A glutamate in a loop of the target, just beyond a pair of closely spaced cysteines, was the most distinctive residue of the site, with both charged and uncharged antibody side chains gathered around it. The target was a flagella cluster protein from Halorientalis, possibly a single domain of it, and the binder was an antibody Fv. All structures and binding outcomes here were computational predictions, not assay measurements.

Target sequence: MEGYDELVSSLTPRQESDSVTIHQNTVGLACPACEEPFDNLIVCKDEYNSLELDFAMDLCTATHDGNPLLFTHKH

Starting design: VH: QVQLVQSGAEVKKPGSSVKVSCKASGGTFLFYMYSWVRQAPGQGLEWMGGIFPYRGTTNYAQKFQGRVTITADESTSTAYMELSSLRSEDTAVYYCARVAIEKPGMRSLDVWGQGTMVTVSS VL: QSVLTQPPSVSGAPGQRVTISCTGGNSYIGGGGYVHWYQQLPGAAPKLLIYGNSNRASGVPDRFSGSQSGTSASLAITGLQADDEADYYCQSYQSSTRRYFFGGGTQLTVL

Predicted starting complex, target first:
Amino acid sequence: MEGYDELVSSLTPRQESDSVTIHQNTVGLACPACEEPFDNLIVCKDEYNSLELDFAMDLCTATHDGNPLLFTHKH
Amino acid sequence: QVQLVQSGAEVKKPGSSVKVSCKASGGTFLFYMYSWVRQAPGQGLEWMGGIFPYRGTTNYAQKFQGRVTITADESTSTAYMELSSLRSEDTAVYYCARVAIEKPGMRSLDVWGQGTMVTVSS
Amino acid sequence: QSVLTQPPSVSGAPGQRVTISCTGGNSYIGGGGYVHWYQQLPGAAPKLLIYGNSNRASGVPDRFSGSQSGTSASLAITGLQADDEADYYCQSYQSSTRRYFFGGGTQLTVL
């Protein structure tokens, strides 16, 4: 993904684990995939990733260095 | 701290074009949208158009469609607005502004450039 | 002709409360549309005051407040000060056209 480091440096880190990093959009950035507001960027770090979503949300996806990126939107 | 710094004042003849620059500093350039807004002397604010630099997508006010071109250069963190076929009525201060998007349908202009005076006279 | 209507002028004495209205059609205010407010001091660029109808921008004192009801929005200024003398604009974004619209502006005079 072009501009990945610029994107991540603009977001607020919320969670770091062995399997995921979560960054919150606290600054009104537009989603690079759909140009709509997004809540979080989830960076998936494992070869296979498993997510449990507590509620319905819309996702836009990208990749960076083979890692899936998930942009979460309110449903 | 994000700042938008615009190019200097310009004096132009009718029928010519003007290109105003807007350099962003202190934050990401790619992932914010940017708008251009003008203000004729003693008049109100008038939105002209905008761009999302990451995708290069533009949108224009109907009044300026066909005369305005908005571009962005990632390498210099700079947005540009070019207005062609200038008339005396285009004499105005031209502002760039950063767009903040918090919810669908909620788009505000949260950081403004200092403005660029463009005078069109013969 | 602005699709958002503001009074051309309002006035108040120091310490008083004033309100500035912004009215528009359903596609601009209240029908999924949000209203934002800007202050423009003489000779200066506009500055965001209120976004999303009622949220204050960073550094804006709480004597500035915004509200929305139906197809109308309002900016209220309490404890009016001489430095509040400025032009005030409302703005909305229309999702269907992806276009931005400003009100005609309101000149606030502090007497």

HC and LC mark the binder's heavy and light chains, each numbered sequentially rather than by an antibody scheme. In the starting model, that glutamate, target E35, formed a salt bridge with HC R55 and a hydrogen bond with HC T57. CDR-H1 lay against the target's N-terminal helix around E6, while CDR-H2 and CDR-H3 met the loop running from target V27 to P37.

The first round evaluated HC Y54R, in CDR-H2, and the resulting design was predicted to bind more loosely than the start. Arginine kept tyrosine's contacts with target E2 and P32 and added a hydrogen bond to the E2 backbone, but HC I101 lost its backbone bond to target G28. A flexible, charged chain may have covered the proline less well than a flat ring.

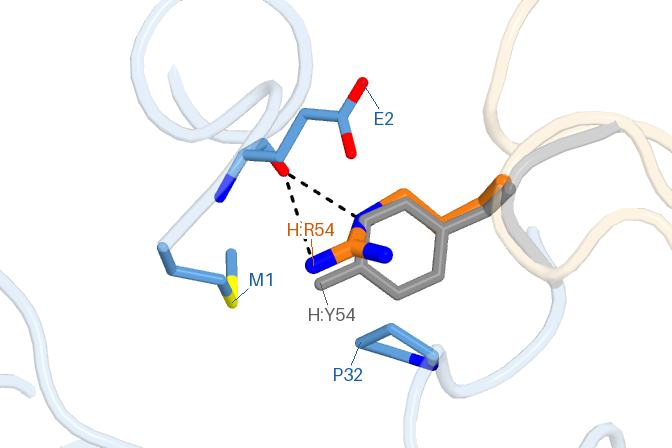
HC Y54R beside target M1, E2 and P32, with the old side chain in gray, the new one in orange and target residues in blue. In every panel, a dashed line is a polar contact in that particular model; the text goes by what most predictions agree on, which may be fewer bonds.

Predicted binding was essentially unchanged by HC P104W, in CDR-H3. Proline had rested on target P37, whereas tryptophan rested on E36. The larger ring apparently just traded one contact for another, and proline stayed.

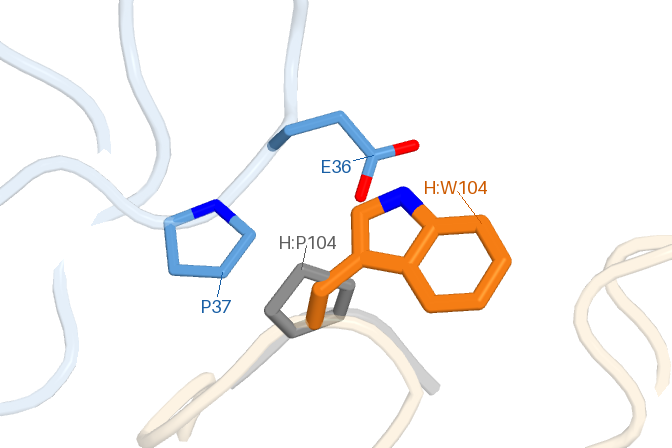
HC P104W with target E36 and P37.

For predicted binding, HC I101M in CDR-H3 was beneficial. Methionine preserved the backbone hydrogen bond to target G28 and the packing on A30 and P37, and also reached E36, although HC P104 slipped off P37. A nonpolar chain without isoleucine's branch near the backbone probably fitted this surface better. The edit was carried forward.

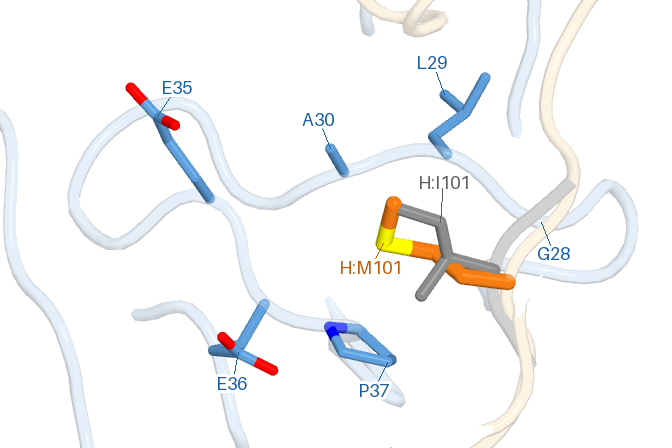
HC I101M with target G28, A30, E36 and P37.

With LC S54T, in CDR-L2, the design was predicted to bind about as tightly as the best design so far. Neither serine nor threonine made lasting contact with the target, and the edit was dropped.

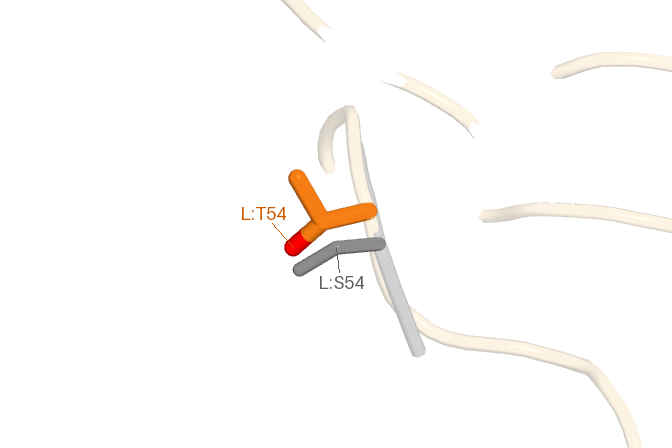
LC S54T, with no target residue near enough to be drawn.

The computed change in binding for HC R55Y, in CDR-H2, was a large decrease. Arginine had paired with target E35 and hydrogen-bonded to the backbone of P32 and A33. Tyrosine kept the P32 bond and lay against P32 and E35, but the salt bridge and the A33 bond were gone, and HC F52 lost target C31. Leaving the carboxylate without this positive partner was the likeliest cause.

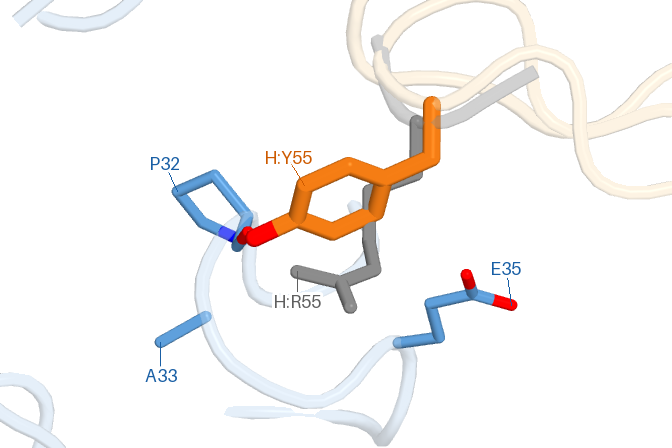
HC R55Y with target P32, A33 and E35.

HC L30G, in CDR-H1, was harmful to modelled binding. Leucine had packed against target E6 and hydrogen-bonded to it through the backbone; glycine only grazed it. HC R55 also lost its bond to target P32. Removing the side chain may have both uncovered E6 and loosened the loop.

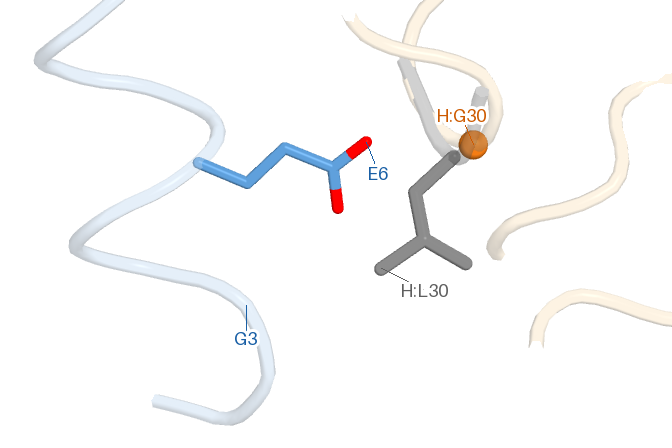
HC L30G with target G3 and E6.

The next round evaluated HC F52N, in CDR-H2, which gave a far looser predicted binder. Phenylalanine had spanned target A30, C31, P32 and E35, whereas asparagine met only E35, with a new hydrogen bond. HC M33 and T57 also stopped packing on E35, and HC L30 on E6. A small amide seemed a poor substitute for a ring covering a largely nonpolar patch.

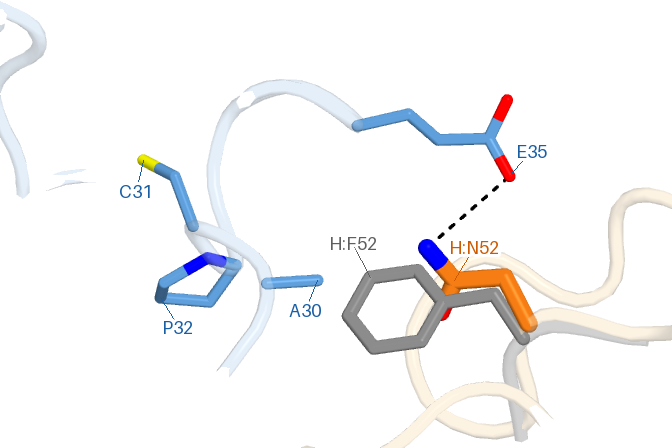
HC F52N with target A30, C31, P32 and E35.

Computed binding increased with HC A100V, in CDR-H3. Alanine had brushed target G28, and valine brushed both V27 and G28, while HC T28 picked up packing on target S10. These faint contacts did not clearly explain the gain, though valine may have steadied the loop. It joined HC I101M in the best design so far.

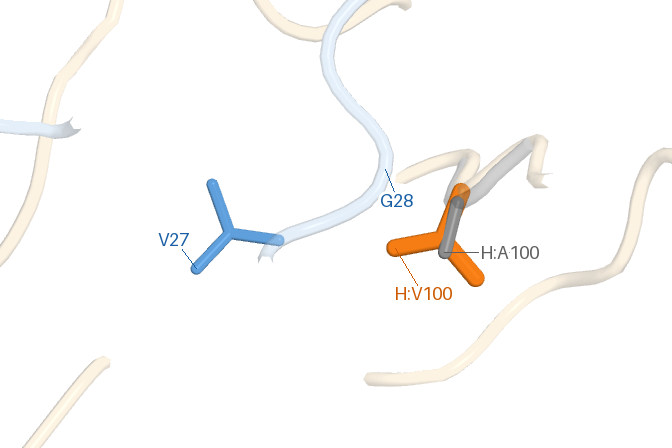
HC A100V with target V27 and G28.

HC Y54H was detrimental to predicted binding. Tyrosine by then lay against target M1, E2 and P32; histidine packed only on P32, and HC F31 lost target M1 as well. As with arginine, a hydrogen bond to the E2 backbone did not compensate, suggesting that tyrosine's broad face mattered more.

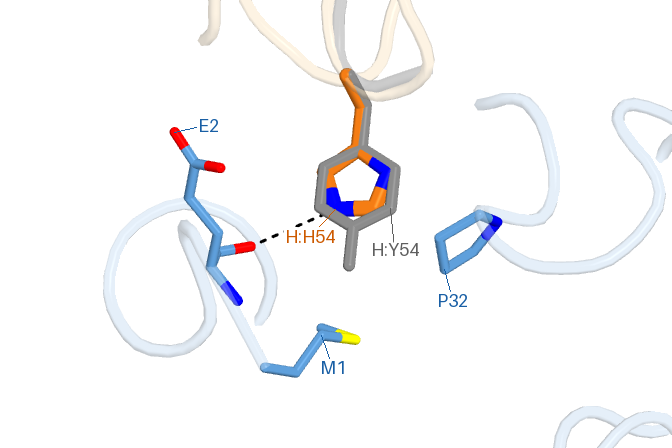
HC Y54H with target M1, E2 and P32.

HC E102Y, in CDR-H3, produced a tighter predicted binder than the best design so far. Glutamate had only skimmed target P37, whereas tyrosine settled on V27 and G28, and HC P104 gained contact with target H75. Covering this nonpolar stretch, and removing a negative charge near an acidic site, could both have helped. The edit was kept.

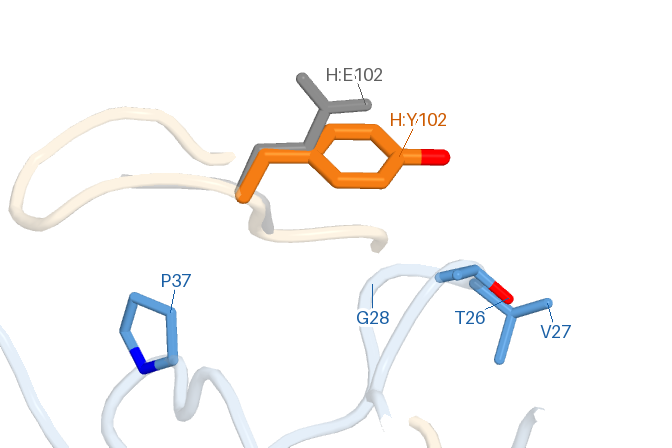
HC E102Y with target T26, V27, G28 and P37.

The predicted effect of HC Y54T was a decrease in binding. Threonine still touched target P32 but could not reach M1 or E2, and HC L30 and F31 stopped packing on target E6. This again pointed to a need for a large ring at the position.

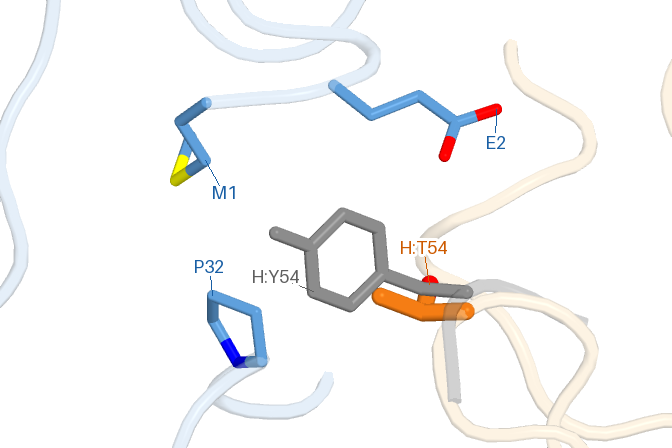
HC Y54T with target M1, E2 and P32.

For modelled binding, HC M101L was inconsequential. Leucine reproduced methionine's backbone bond to target G28 and its packing on A30, E36 and P37. HC M33 gained target A30, while HC Y102 lost V27 and G28 at no evident net cost. Either nonpolar chain appeared adequate, and methionine remained.

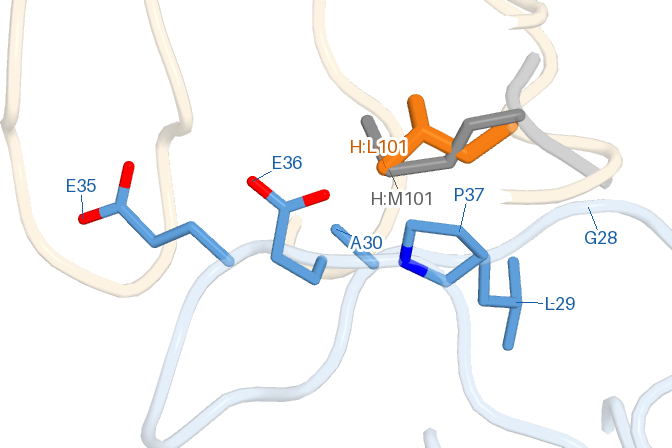
HC M101L with target G28, A30, E36 and P37.

When HC L30M was evaluated, the design was predicted to bind about as well as the best design so far. Methionine kept the backbone hydrogen bond to target E6 but packed on G3 in place of E6. Given the glycine result, the position seemed to need some bulk rather than an exact shape. Leucine was retained.

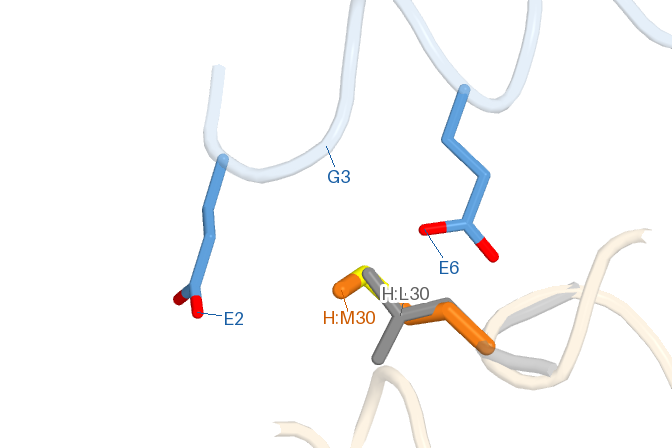
HC L30M with target E2, G3 and E6.

Computed binding fell with HC Y102K. Lysine gave up tyrosine's packing on target V27 and G28 for a hydrogen bond to the T26 backbone. Since tyrosine had outperformed residues of both charges, its uncharged ring probably offered more than the mere removal of glutamate.

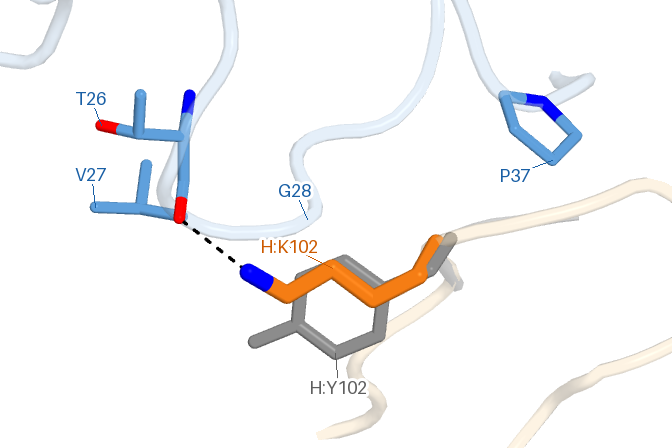
HC Y102K with target T26, V27, G28 and P37.

HC M101H was unfavorable for predicted binding. Histidine kept the bond to target G28 and the packing on A30 and P37, added contact with L29 and a hydrogen bond to the E35 backbone, but no longer packed on E36. HC Y102 lost target V27 and G28, and HC P104 lost H75. Because leucine had displaced HC Y102 without penalty, a rigid, polar ring fitting poorly here was the more plausible explanation.

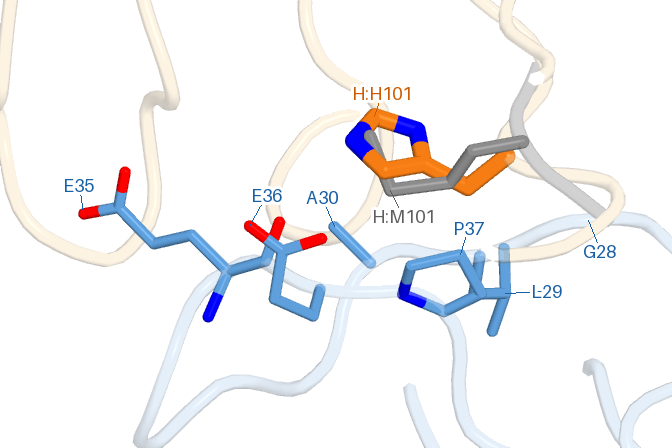
HC M101H with target G28, L29, A30, E35, E36 and P37.

LC R98S, in CDR-L3, gave a design predicted to bind about as tightly as the best design so far. Neither residue held a stable contact with the target, so this charge appeared dispensable. The edit was not adopted.

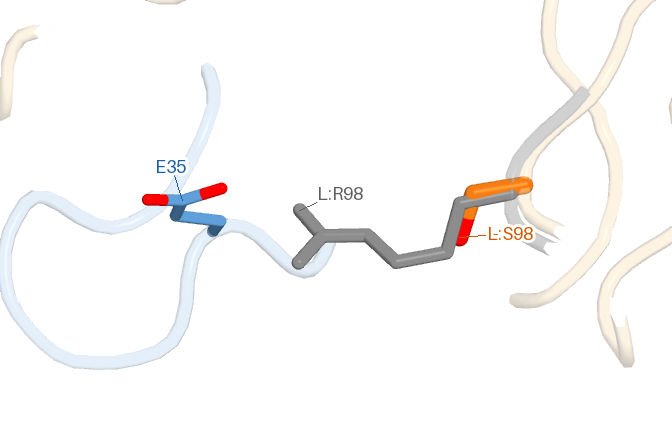
LC R98S with target E35.

The modelled change in binding for HC F52L was a decrease. Leucine retained phenylalanine's packing on target A30 and E35 but not on C31 or P32. HC F31 also lost target M1 and E6, and HC M33 lost E35. The penalty was smaller than for asparagine, suggesting that nonpolar character helped but that the full ring was needed to span the patch.

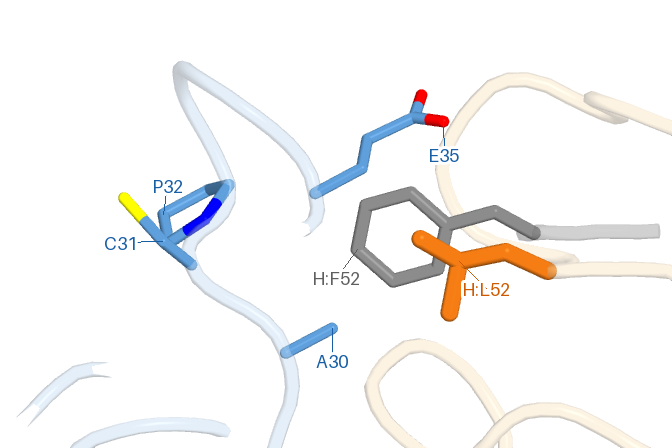
HC F52L with target A30, C31, P32 and E35.

For predicted binding, HC F31W in CDR-H1 was harmful. Like phenylalanine, tryptophan packed among target M1, G3, E6, L7, L29 and P32 and kept the backbone bond with A30. It added a hydrogen bond to the G3 backbone, while HC L30 stopped packing on target E6. The contacts explained little, though the larger ring may have crowded an already filled pocket.

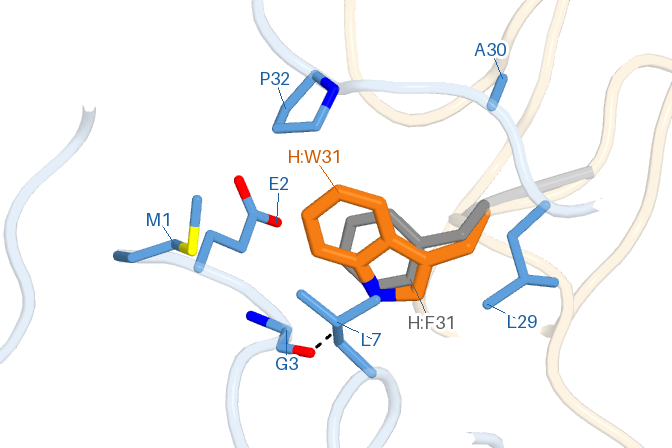
HC F31W with target M1, G3, L7, L29, A30 and P32.

The best design overall carried HC A100V/I101M/E102Y, all in CDR-H3. It was predicted to bind far better than the start, with a confidently modelled interface.

Final design: VH: QVQLVQSGAEVKKPGSSVKVSCKASGGTFLFYMYSWVRQAPGQGLEWMGGIFPYRGTTNYAQKFQGRVTITADESTSTAYMELSSLRSEDTAVYYCARVVMYKPGMRSLDVWGQGTMVTVSS VL: QSVLTQPPSVSGAPGQRVTISCTGGNSYIGGGGYVHWYQQLPGAAPKLLIYGNSNRASGVPDRFSGSQSGTSASLAITGLQADDEADYYCQSYQSSTRRYFFGGGTQLTVL

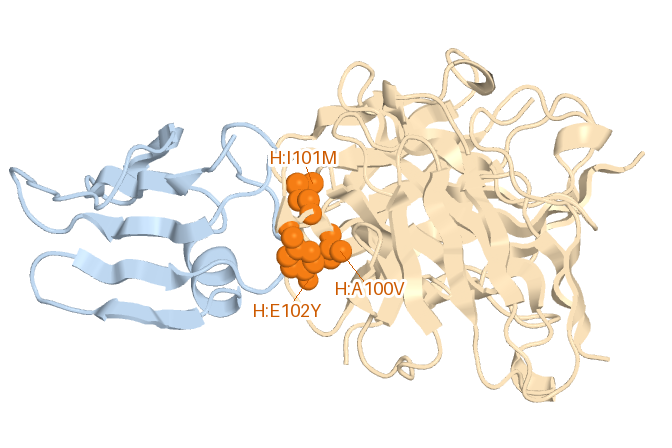
The final complex, with the target in pale blue, the binder in pale orange and side chains that differ from the start as orange spheres.

The predictions favored a heavy-chain interface that combined nonpolar packing with charge pairing. Phenylalanine suited HC 31, between the target's N-terminal helix and L29 and P32, and HC 52, across target A30 to P32. HC 54 favored tyrosine against target M1, E2 and P32, and HC 55 favored arginine opposite E35. HC 30 accepted leucine or methionine beside target E6. In CDR-H3, the preferences were valine at HC 100, methionine or leucine at HC 101 over target A30, E36 and P37, and tyrosine at HC 102 on V27 and G28. The hydrogen bonds from HC T28 and F29 to target E6 and the salt bridge from HC R107 to target E36 were present in both the starting and final models, but those residues were never edited.

The predictions argued against trading packing for a new hydrogen bond, removing the positive charge at HC 55, enlarging the ring at HC 31, and placing glycine at HC 30, histidine at HC 101 or a charge at HC 102. The edits at HC 104 and at light-chain positions outside the interface made no appreciable difference to predicted binding.